# Engineering a nanobody against a *Mikania micrantha* protein

The target is the No apical meristem-associated C-terminal domain-containing protein of *Mikania micrantha*.

Target sequence, possibly a single domain: MAEFNSLNKEESQKRERHREEKLRVLQEEKEAHVALMRRQQQALNEQQKAVDLEFMMKDHTIYQEPMLQLILDRKREIAARWGWHCPF

Starting nanobody, numbered sequentially along the chain: EVQLVESGGGLVQPGGSLTLSCAASGFTFSIDIMAWYRQAPGKKRELVAGIKSDGIAAYMDSVKGRFTISRDNAKNSVYLQMNSLRAEDTAVYYCAAPERRGGTVTLYWGQGTLVTVSS

Predicted starting complex, target first:
Amino acid sequence: MAEFNSLNKEESQKRERHREEKLRVLQEEKEAHVALMRRQQQALNEQQKAVDLEFMMKDHTIYQEPMLQLILDRKREIAARWGWHCPF
Amino acid sequence: EVQLVESGGGLVQPGGSLTLSCAASGFTFSIDIMAWYRQAPGKKRELVAGIKSDGIAAYMDSVKGRFTISRDNAKNSVYLQMNSLRAEDTAVYYCAAPERRGGTVTLYWGQGTLVTVSS
Repeated sequence: MAEFNSLNKEESQKRERHREEKLRVLQEEKEAHVALMRRQQQALNEQQKAVDLEFMMKDHTIYQEPMLQLILDRKREIAARWGWHCPF
Repeated sequence: EVQLVESGGGLVQPGGSLTLSCAASGFTFSIDIMAWYRQAPGKKRELVAGIKSDGIAAYMDSVKGRFTISRDNAKNSVYLQMNSLRAEDTAVYYCAAPERRGGTVTLYWGQGTLVTVSS
């Protein structure tokens, strides 16, 4: 009786430990995927900042209407994203 | 290896002046644009001023007339002269420069230099 109950308890504990290990591995895989997605989004954000800086630094004074208006409209859009007060 | 190294930060009283410097190294080609950004506690990092290799500069409105950006192309260095400093100018200041490689562009940053404006 006591030995038979001990064997059943040991088998139940082995199944529980196996299930817990599977869940731990799945959670670690999820966390790694989320971390990768964050890194990719950060890289895209840095590229956008670089593109915006390059556009903002363009010399718009060499353009005439209607191209000048298009350039100034884009600069105002960028300024709004940055929280700048645009003087034009 | 691309590096940007800022210097010149410190503690200054309102109305005072500071000059920030940034030296760039490891860029493959001449740097067309160099810029200063700042980040105050609890706020987003914001562009303060930028300058092209030909000397054309742009400034955020709140610093126009008080800050002057300049560069030395031979040294790959950019400077920010800050005058009439106010408490709201307190921030970590970052030097930044874009570099284009293979059809993409990446913004490189320095480690930052702290400017504190306090009585």

All structures and binding effects here are computed estimates that await experimental confirmation.

## Mutant 1: Leu107→Glu

In the starting design, the first parent, Leu107 of CDR3 rests against target Lys49 and Ala50. After this edit, the binder is predicted to hold the target more loosely than the parent does. The mutant cannot be placed reliably, but a plausible cause is the loss of nonpolar packing.

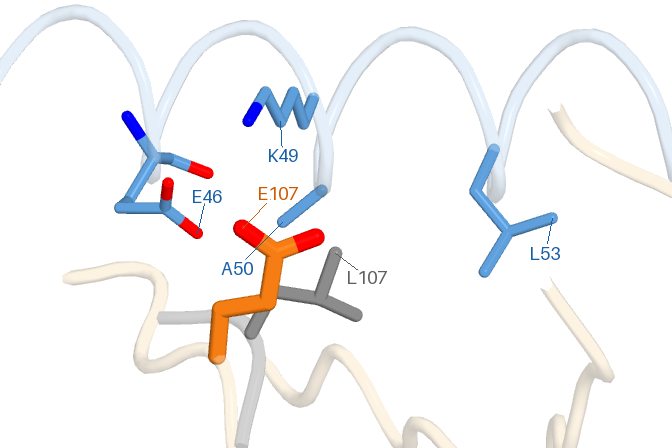
Leu107→Glu laid onto the parent's pose, with the old side chain gray, the new one orange and target Glu46, Lys49, Ala50 and Leu53 blue. The close-ups each come from a single predicted structure, whose polar contacts are dashed; the description keeps to bonds found in a majority of the models.

## Mutant 2: Val105→Ile

Val105 in CDR3 touches target Ala50 and Val51. The predicted result is improved binding, and this mutant becomes the parent. Ile105 meets target Ala50 and Glu54, so its extra carbon probably extends its reach along the helix.

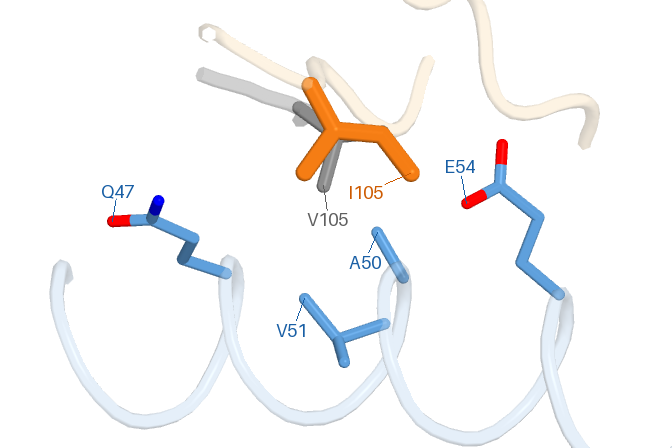
Val105→Ile beside target Gln47, Ala50, Val51 and Glu54.

## Mutant 3: Ala58→Leu, Pro98→Leu, Glu99→Gln

Ala58 in CDR2 contacts target Met57. In CDR3, Pro98 contacts target Leu53, while Glu99 has no consistent partner. If these edits are made, the binder is expected to bind far better, and all three are carried forward.

Leu58 lies against target Leu53, Met56 and Trp84, Leu98 meets target Ala50, and Gln99 remains unengaged. Binder Arg45, Tyr59 and Asp61 gain backbone hydrogen bonds with target Lys49, His85 and Gly83, respectively, though some packing is lost elsewhere. Fuller coverage of the hydrophobic patch may explain the gain, but no single edit can be credited.

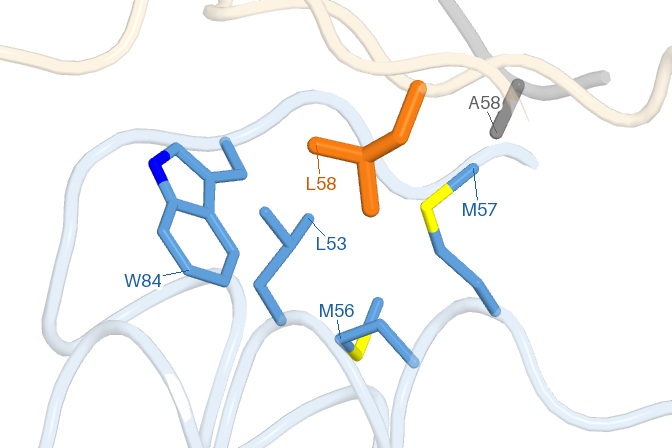
Ala58→Leu beside target Leu53, Met56, Met57 and Trp84.

## Mutant 4: Tyr59→Asp

Tyr59 in CDR2 shares a main-chain hydrogen bond with target His85. The binder bearing aspartate is predicted to stick far worse than the parent, and its placement is uncertain. A main-chain bond does not require tyrosine, so that contact alone cannot explain the loss. The ring may instead support the binder's local structure.

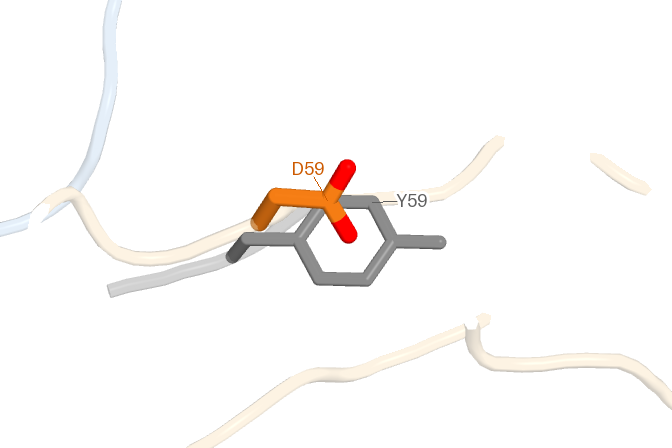
Tyr59→Asp laid onto the parent's pose, with no target residue near enough to draw.

## Mutant 5: Ile56→Ser, Ala57→Thr, Gly103→Ser

Ile56 and Ala57 in CDR2 only graze target Met57, and Gly103 in CDR3 makes no lasting contact. Compared with the parent, this mutant's computed binding is better, and it becomes the new parent.

Ser56 still grazes target Met57, and neither Thr57 nor Ser103 finds a steady partner. The binder shifts, however, bringing its Ile33 onto target Leu53 and its Tyr37 onto target Trp84, while its Glu46 hydrogen-bonds to target His85. The bonds from binder Arg45 and Tyr59 disappear, and Leu58 leaves target Trp84. The benefit seems indirect and cannot be assigned to one edit.

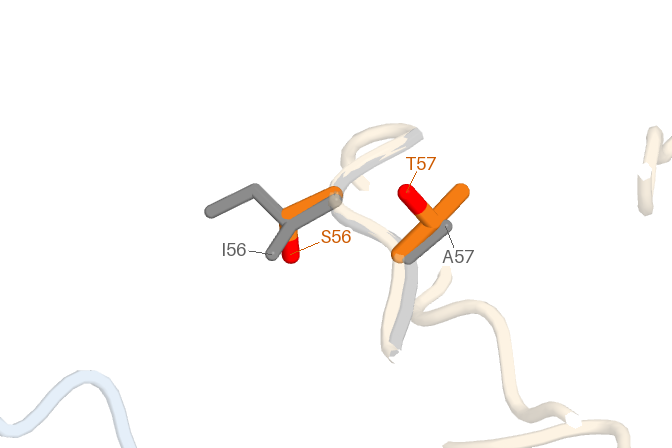
Ile56→Ser and Ala57→Thr, with the old binder laid onto the new pose and no target residue near enough to draw.

## Mutant 6: Ile33→Tyr, Ile105→Asn, Leu107→Gln

Ile33 in CDR1 touches target Leu53 and Met57. Binder Ile105 and Leu107 together cover target Lys49, Ala50, Val51 and Glu54. With these edits, the binder is predicted to rank far below the parent. No reliable arrangement emerges. The bulky ring may crowd the interface, and the amides may suit the helix's nonpolar surface poorly.

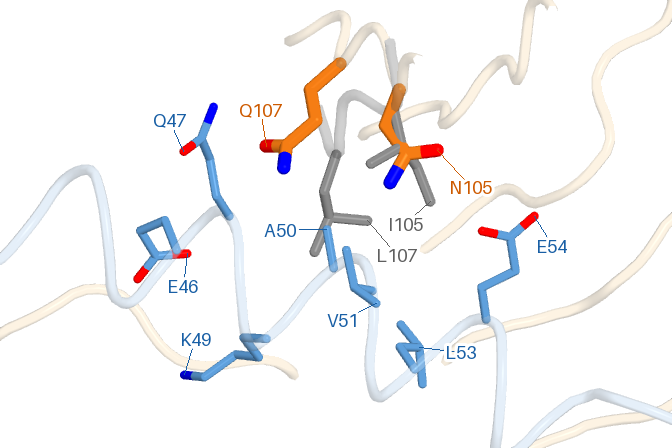
Ile105→Asn and Leu107→Gln near target Lys49, Ala50, Val51 and Glu54.

## Mutant 7: Ile51→Met

Ile51 in CDR2 only brushes target Met57. After this edit, the modelled binder holds on about as tightly as the parent, which is retained. Methionine makes the same marginal contact, suggesting that this side chain contributes little to the interface.

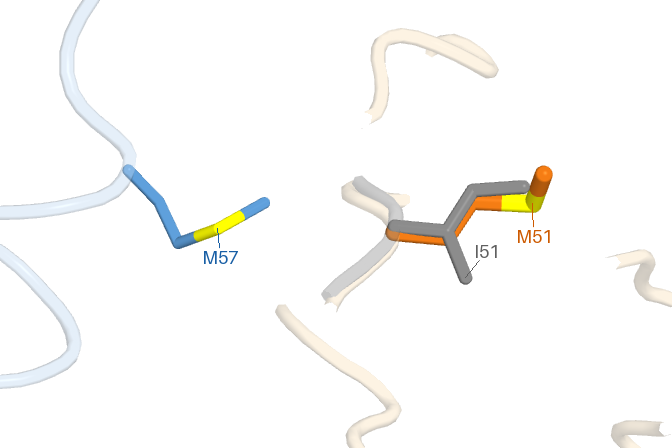
Ile51→Met near target Met57.

## Mutant 8: Lys52→Arg, Ser56→Ile, Leu107→Met

In CDR2, Lys52 lies against target Met57 and Ser56 skims it, while Leu107 in CDR3 covers target Lys49 and Ala50. The computed verdict is poorer binding than the parent's.

Arg52 adds a hydrogen bond to the backbone of target Met57, and Ile56 stays peripheral. Met107 keeps only target Ala50, and binder Leu98 loses target Glu54. The lost packing may outweigh the added bond.

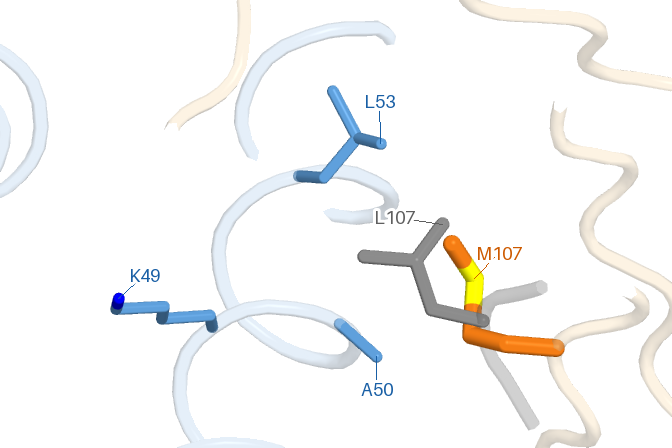
Leu107→Met beside target Lys49, Ala50 and Leu53.

## Mutant 9: Ser56→Ile, Leu98→Ile, Ile105→Val

Binder Ser56 skims target Met57. Leu98 spans target Ala50, Leu53 and Glu54, and Ile105 spans target Ala50, Val51 and Glu54. If these edits are made, the binder is expected to bind worse than the parent.

Ile56 remains marginal, and Ile98 scarcely reaches target Ala50 and Leu53. Val105 gains a backbone hydrogen bond with target Gln47 but leaves Glu54. The binder also shifts, losing the contacts gained in mutant 5 and placing its Asp32 near target Glu54. Thinner packing and charge repulsion may both contribute.

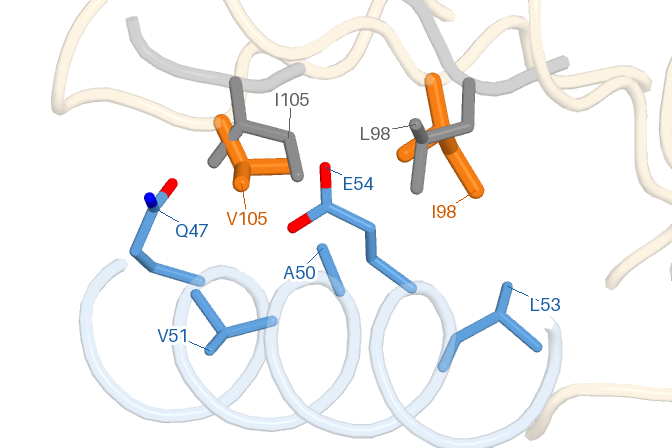
Ile105→Val and Leu98→Ile beside target Gln47, Ala50, Val51, Leu53 and Glu54.

## Mutant 10: Arg100→Asn

Arg100 in CDR3 lies along target Glu54 and forms a salt bridge with it. The binder bearing asparagine is predicted to stick less well than the parent. Asn100 still hydrogen-bonds to that glutamate, but a short, neutral amide apparently cannot replace arginine's charge and packing.

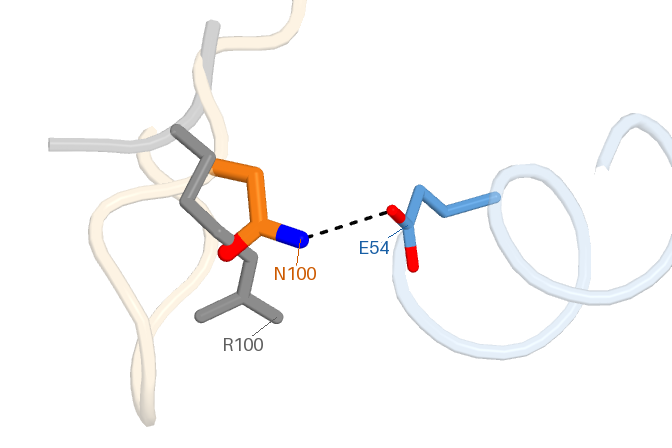
Arg100→Asn beside target Glu54.

## Mutant 11: Ile33→Asn, Gly50→Ile, Leu98→Lys

Binder Ile33 and Leu98 both contact target Leu53, among other residues, and Gly50 in CDR2 just reaches target Met57. Set against the parent, this mutant has far worse predicted binding. Its position on the target is unresolved. Polar groups facing a hydrophobic patch, added bulk at binder position 50, or both could be responsible.

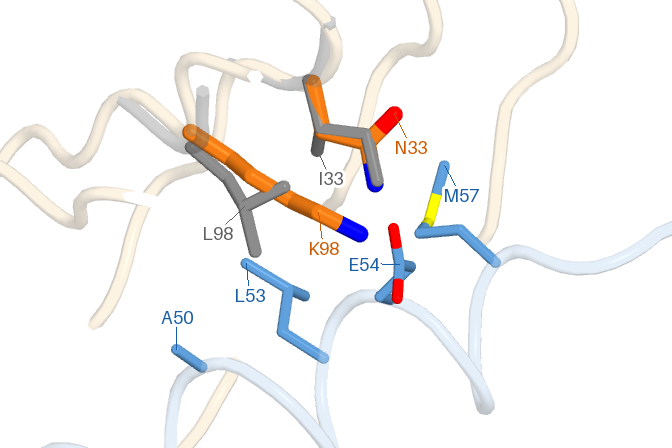
Leu98→Lys and Ile33→Asn laid onto the parent's pose, near target Ala50, Leu53, Glu54 and Met57.

## Mutant 12: Ile105→Lys

Binder Ile105 covers target Ala50, Val51 and Glu54. With lysine here, the binder is expected to rank alongside the parent, which is retained. Lys105 keeps target Val51 and Glu54 and forms a salt bridge with the latter. However, it gives up target Ala50, and binder Leu98 loses target Leu53. The gain and losses probably cancel.

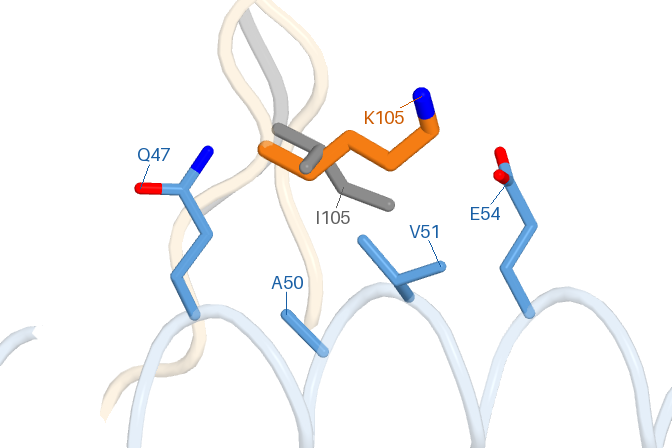
Ile105→Lys beside target Gln47, Ala50, Val51 and Glu54.

## Mutant 13: Ala35→Leu, Gly50→Trp, Ile105→Asp

Ala35 in CDR1 and Gly50 in CDR2 lightly touch target Leu53 and Met57, respectively, while Ile105 covers target Ala50, Val51 and Glu54. After these edits, the binder is predicted to hold on far more loosely than the parent, with no dependable pose. The larger side chains may not fit, and Asp105 may repel target Glu54.

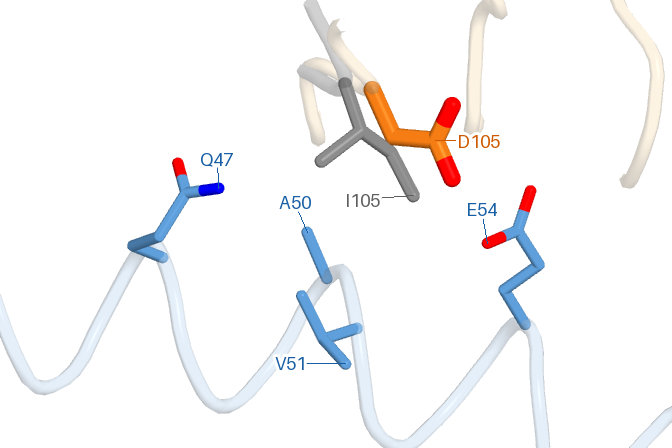
Ile105→Asp laid onto the parent's pose, near target Gln47, Ala50, Val51 and Glu54.

## Mutant 14: Ile51→Val, Leu58→Gly, Ile105→Leu

Binder Ile51 brushes target Met57, Leu58 sits against target Met56, Met57 and Phe88, and Ile105 covers target Ala50, Val51 and Glu54. The prediction is much poorer binding than the parent's.

Val51 and Leu105 preserve their predecessors' contacts, and Leu105 adds a backbone hydrogen bond with target Gln47. Gly58 merely grazes target Met57, and binder residues 60–62 lose contacts with target His85 and Pro87. Removing the Leu58 side chain is the likeliest cause, although it is not tested alone.

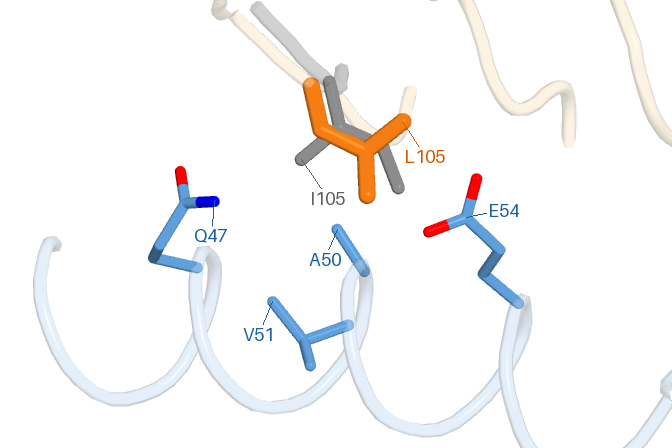
Ile105→Leu beside target Gln47, Ala50, Val51 and Glu54.

## Mutant 15: Gly50→Ser

Binder Gly50 makes only glancing contact with target Met57. The binder bearing serine is predicted to stick far worse than the parent. Ser50 presses against target Leu53 and Met57, but the binder shifts, and its Ile33, Tyr37 and Glu46 lose target Leu53, Trp84 and His85, respectively. Even a small side chain here appears to prevent a close fit.

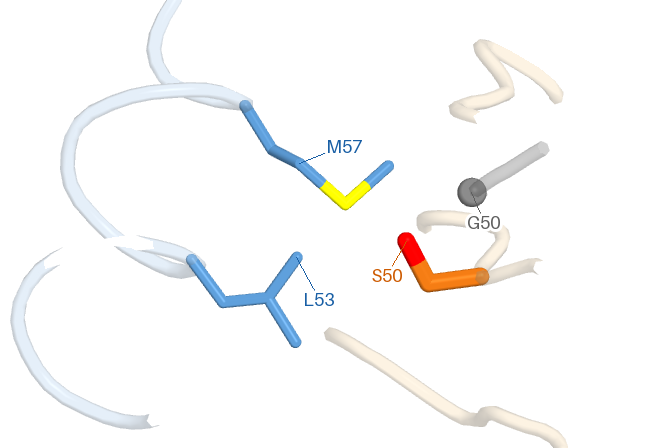
Gly50→Ser beside target Leu53 and Met57.

## Mutant 16: Gly50→Ile, Tyr59→Phe, Arg100→Lys

Binder Gly50 and Tyr59 skim target Met57 and Pro87, respectively, and Arg100 pairs with target Glu54. Against the parent, computed binding is judged far worse. The mutant's contacts cannot be established. Phenylalanine keeps a ring and lysine keeps a charge, so crowding by Ile50 is the leading suspect, consistent with mutant 15.

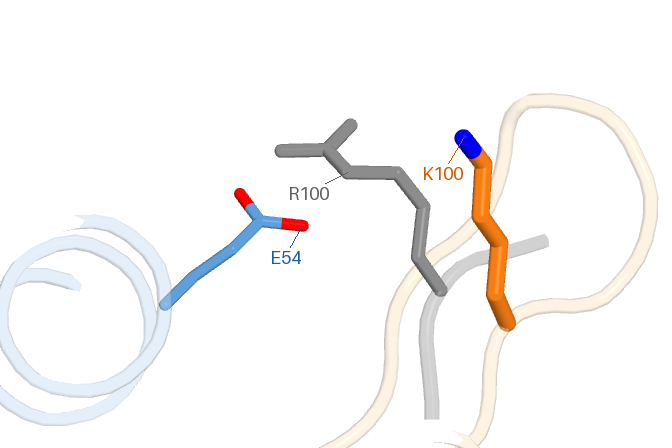
Arg100→Lys laid onto the parent's pose, beside target Glu54.

## What the target wants from a binder

The best design is mutant 5, predicted to bind far better than the start. It carries Ile56→Ser, Ala57→Thr, Ala58→Leu, Pro98→Leu, Glu99→Gln, Gly103→Ser and Val105→Ile.

Final sequence: EVQLVESGGGLVQPGGSLTLSCAASGFTFSIDIMAWYRQAPGKKRELVAGIKSDGSTLYMDSVKGRFTISRDNAKNSVYLQMNSLRAEDTAVYYCAALQRRGSTITLYWGQGTLVTVSS

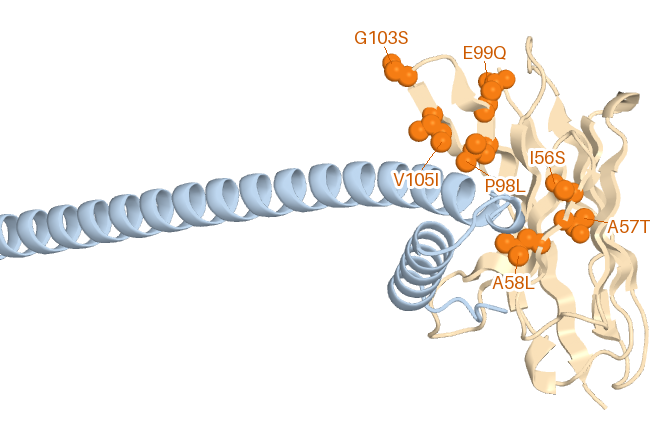
The final complex, with the target pale blue, the binder pale orange and side chains that differ from the start as orange spheres.

The predictions favor aliphatic side chains over the target helix from Lys49 to Met57, supplied by binder Ile33, Leu58, Leu98, Ile105 and Leu107. They also favor a long, positive side chain at binder position 100, where arginine pairs with target Glu54. Position 105 tolerates lysine without benefit. The binder's framework completes the interface: Tyr37 and Leu47 meet target Trp84, while Glu46 and residues 60–62 engage the target loop around His85.

The predictions also favor keeping binder Gly50 and Tyr59. They argue against acidic residues at binder positions 59 and 107 and, less directly, against stripping the side chain from position 58 or making several packing residues polar at once. An added hydrogen bond or salt bridge is not expected to help when it costs existing packing.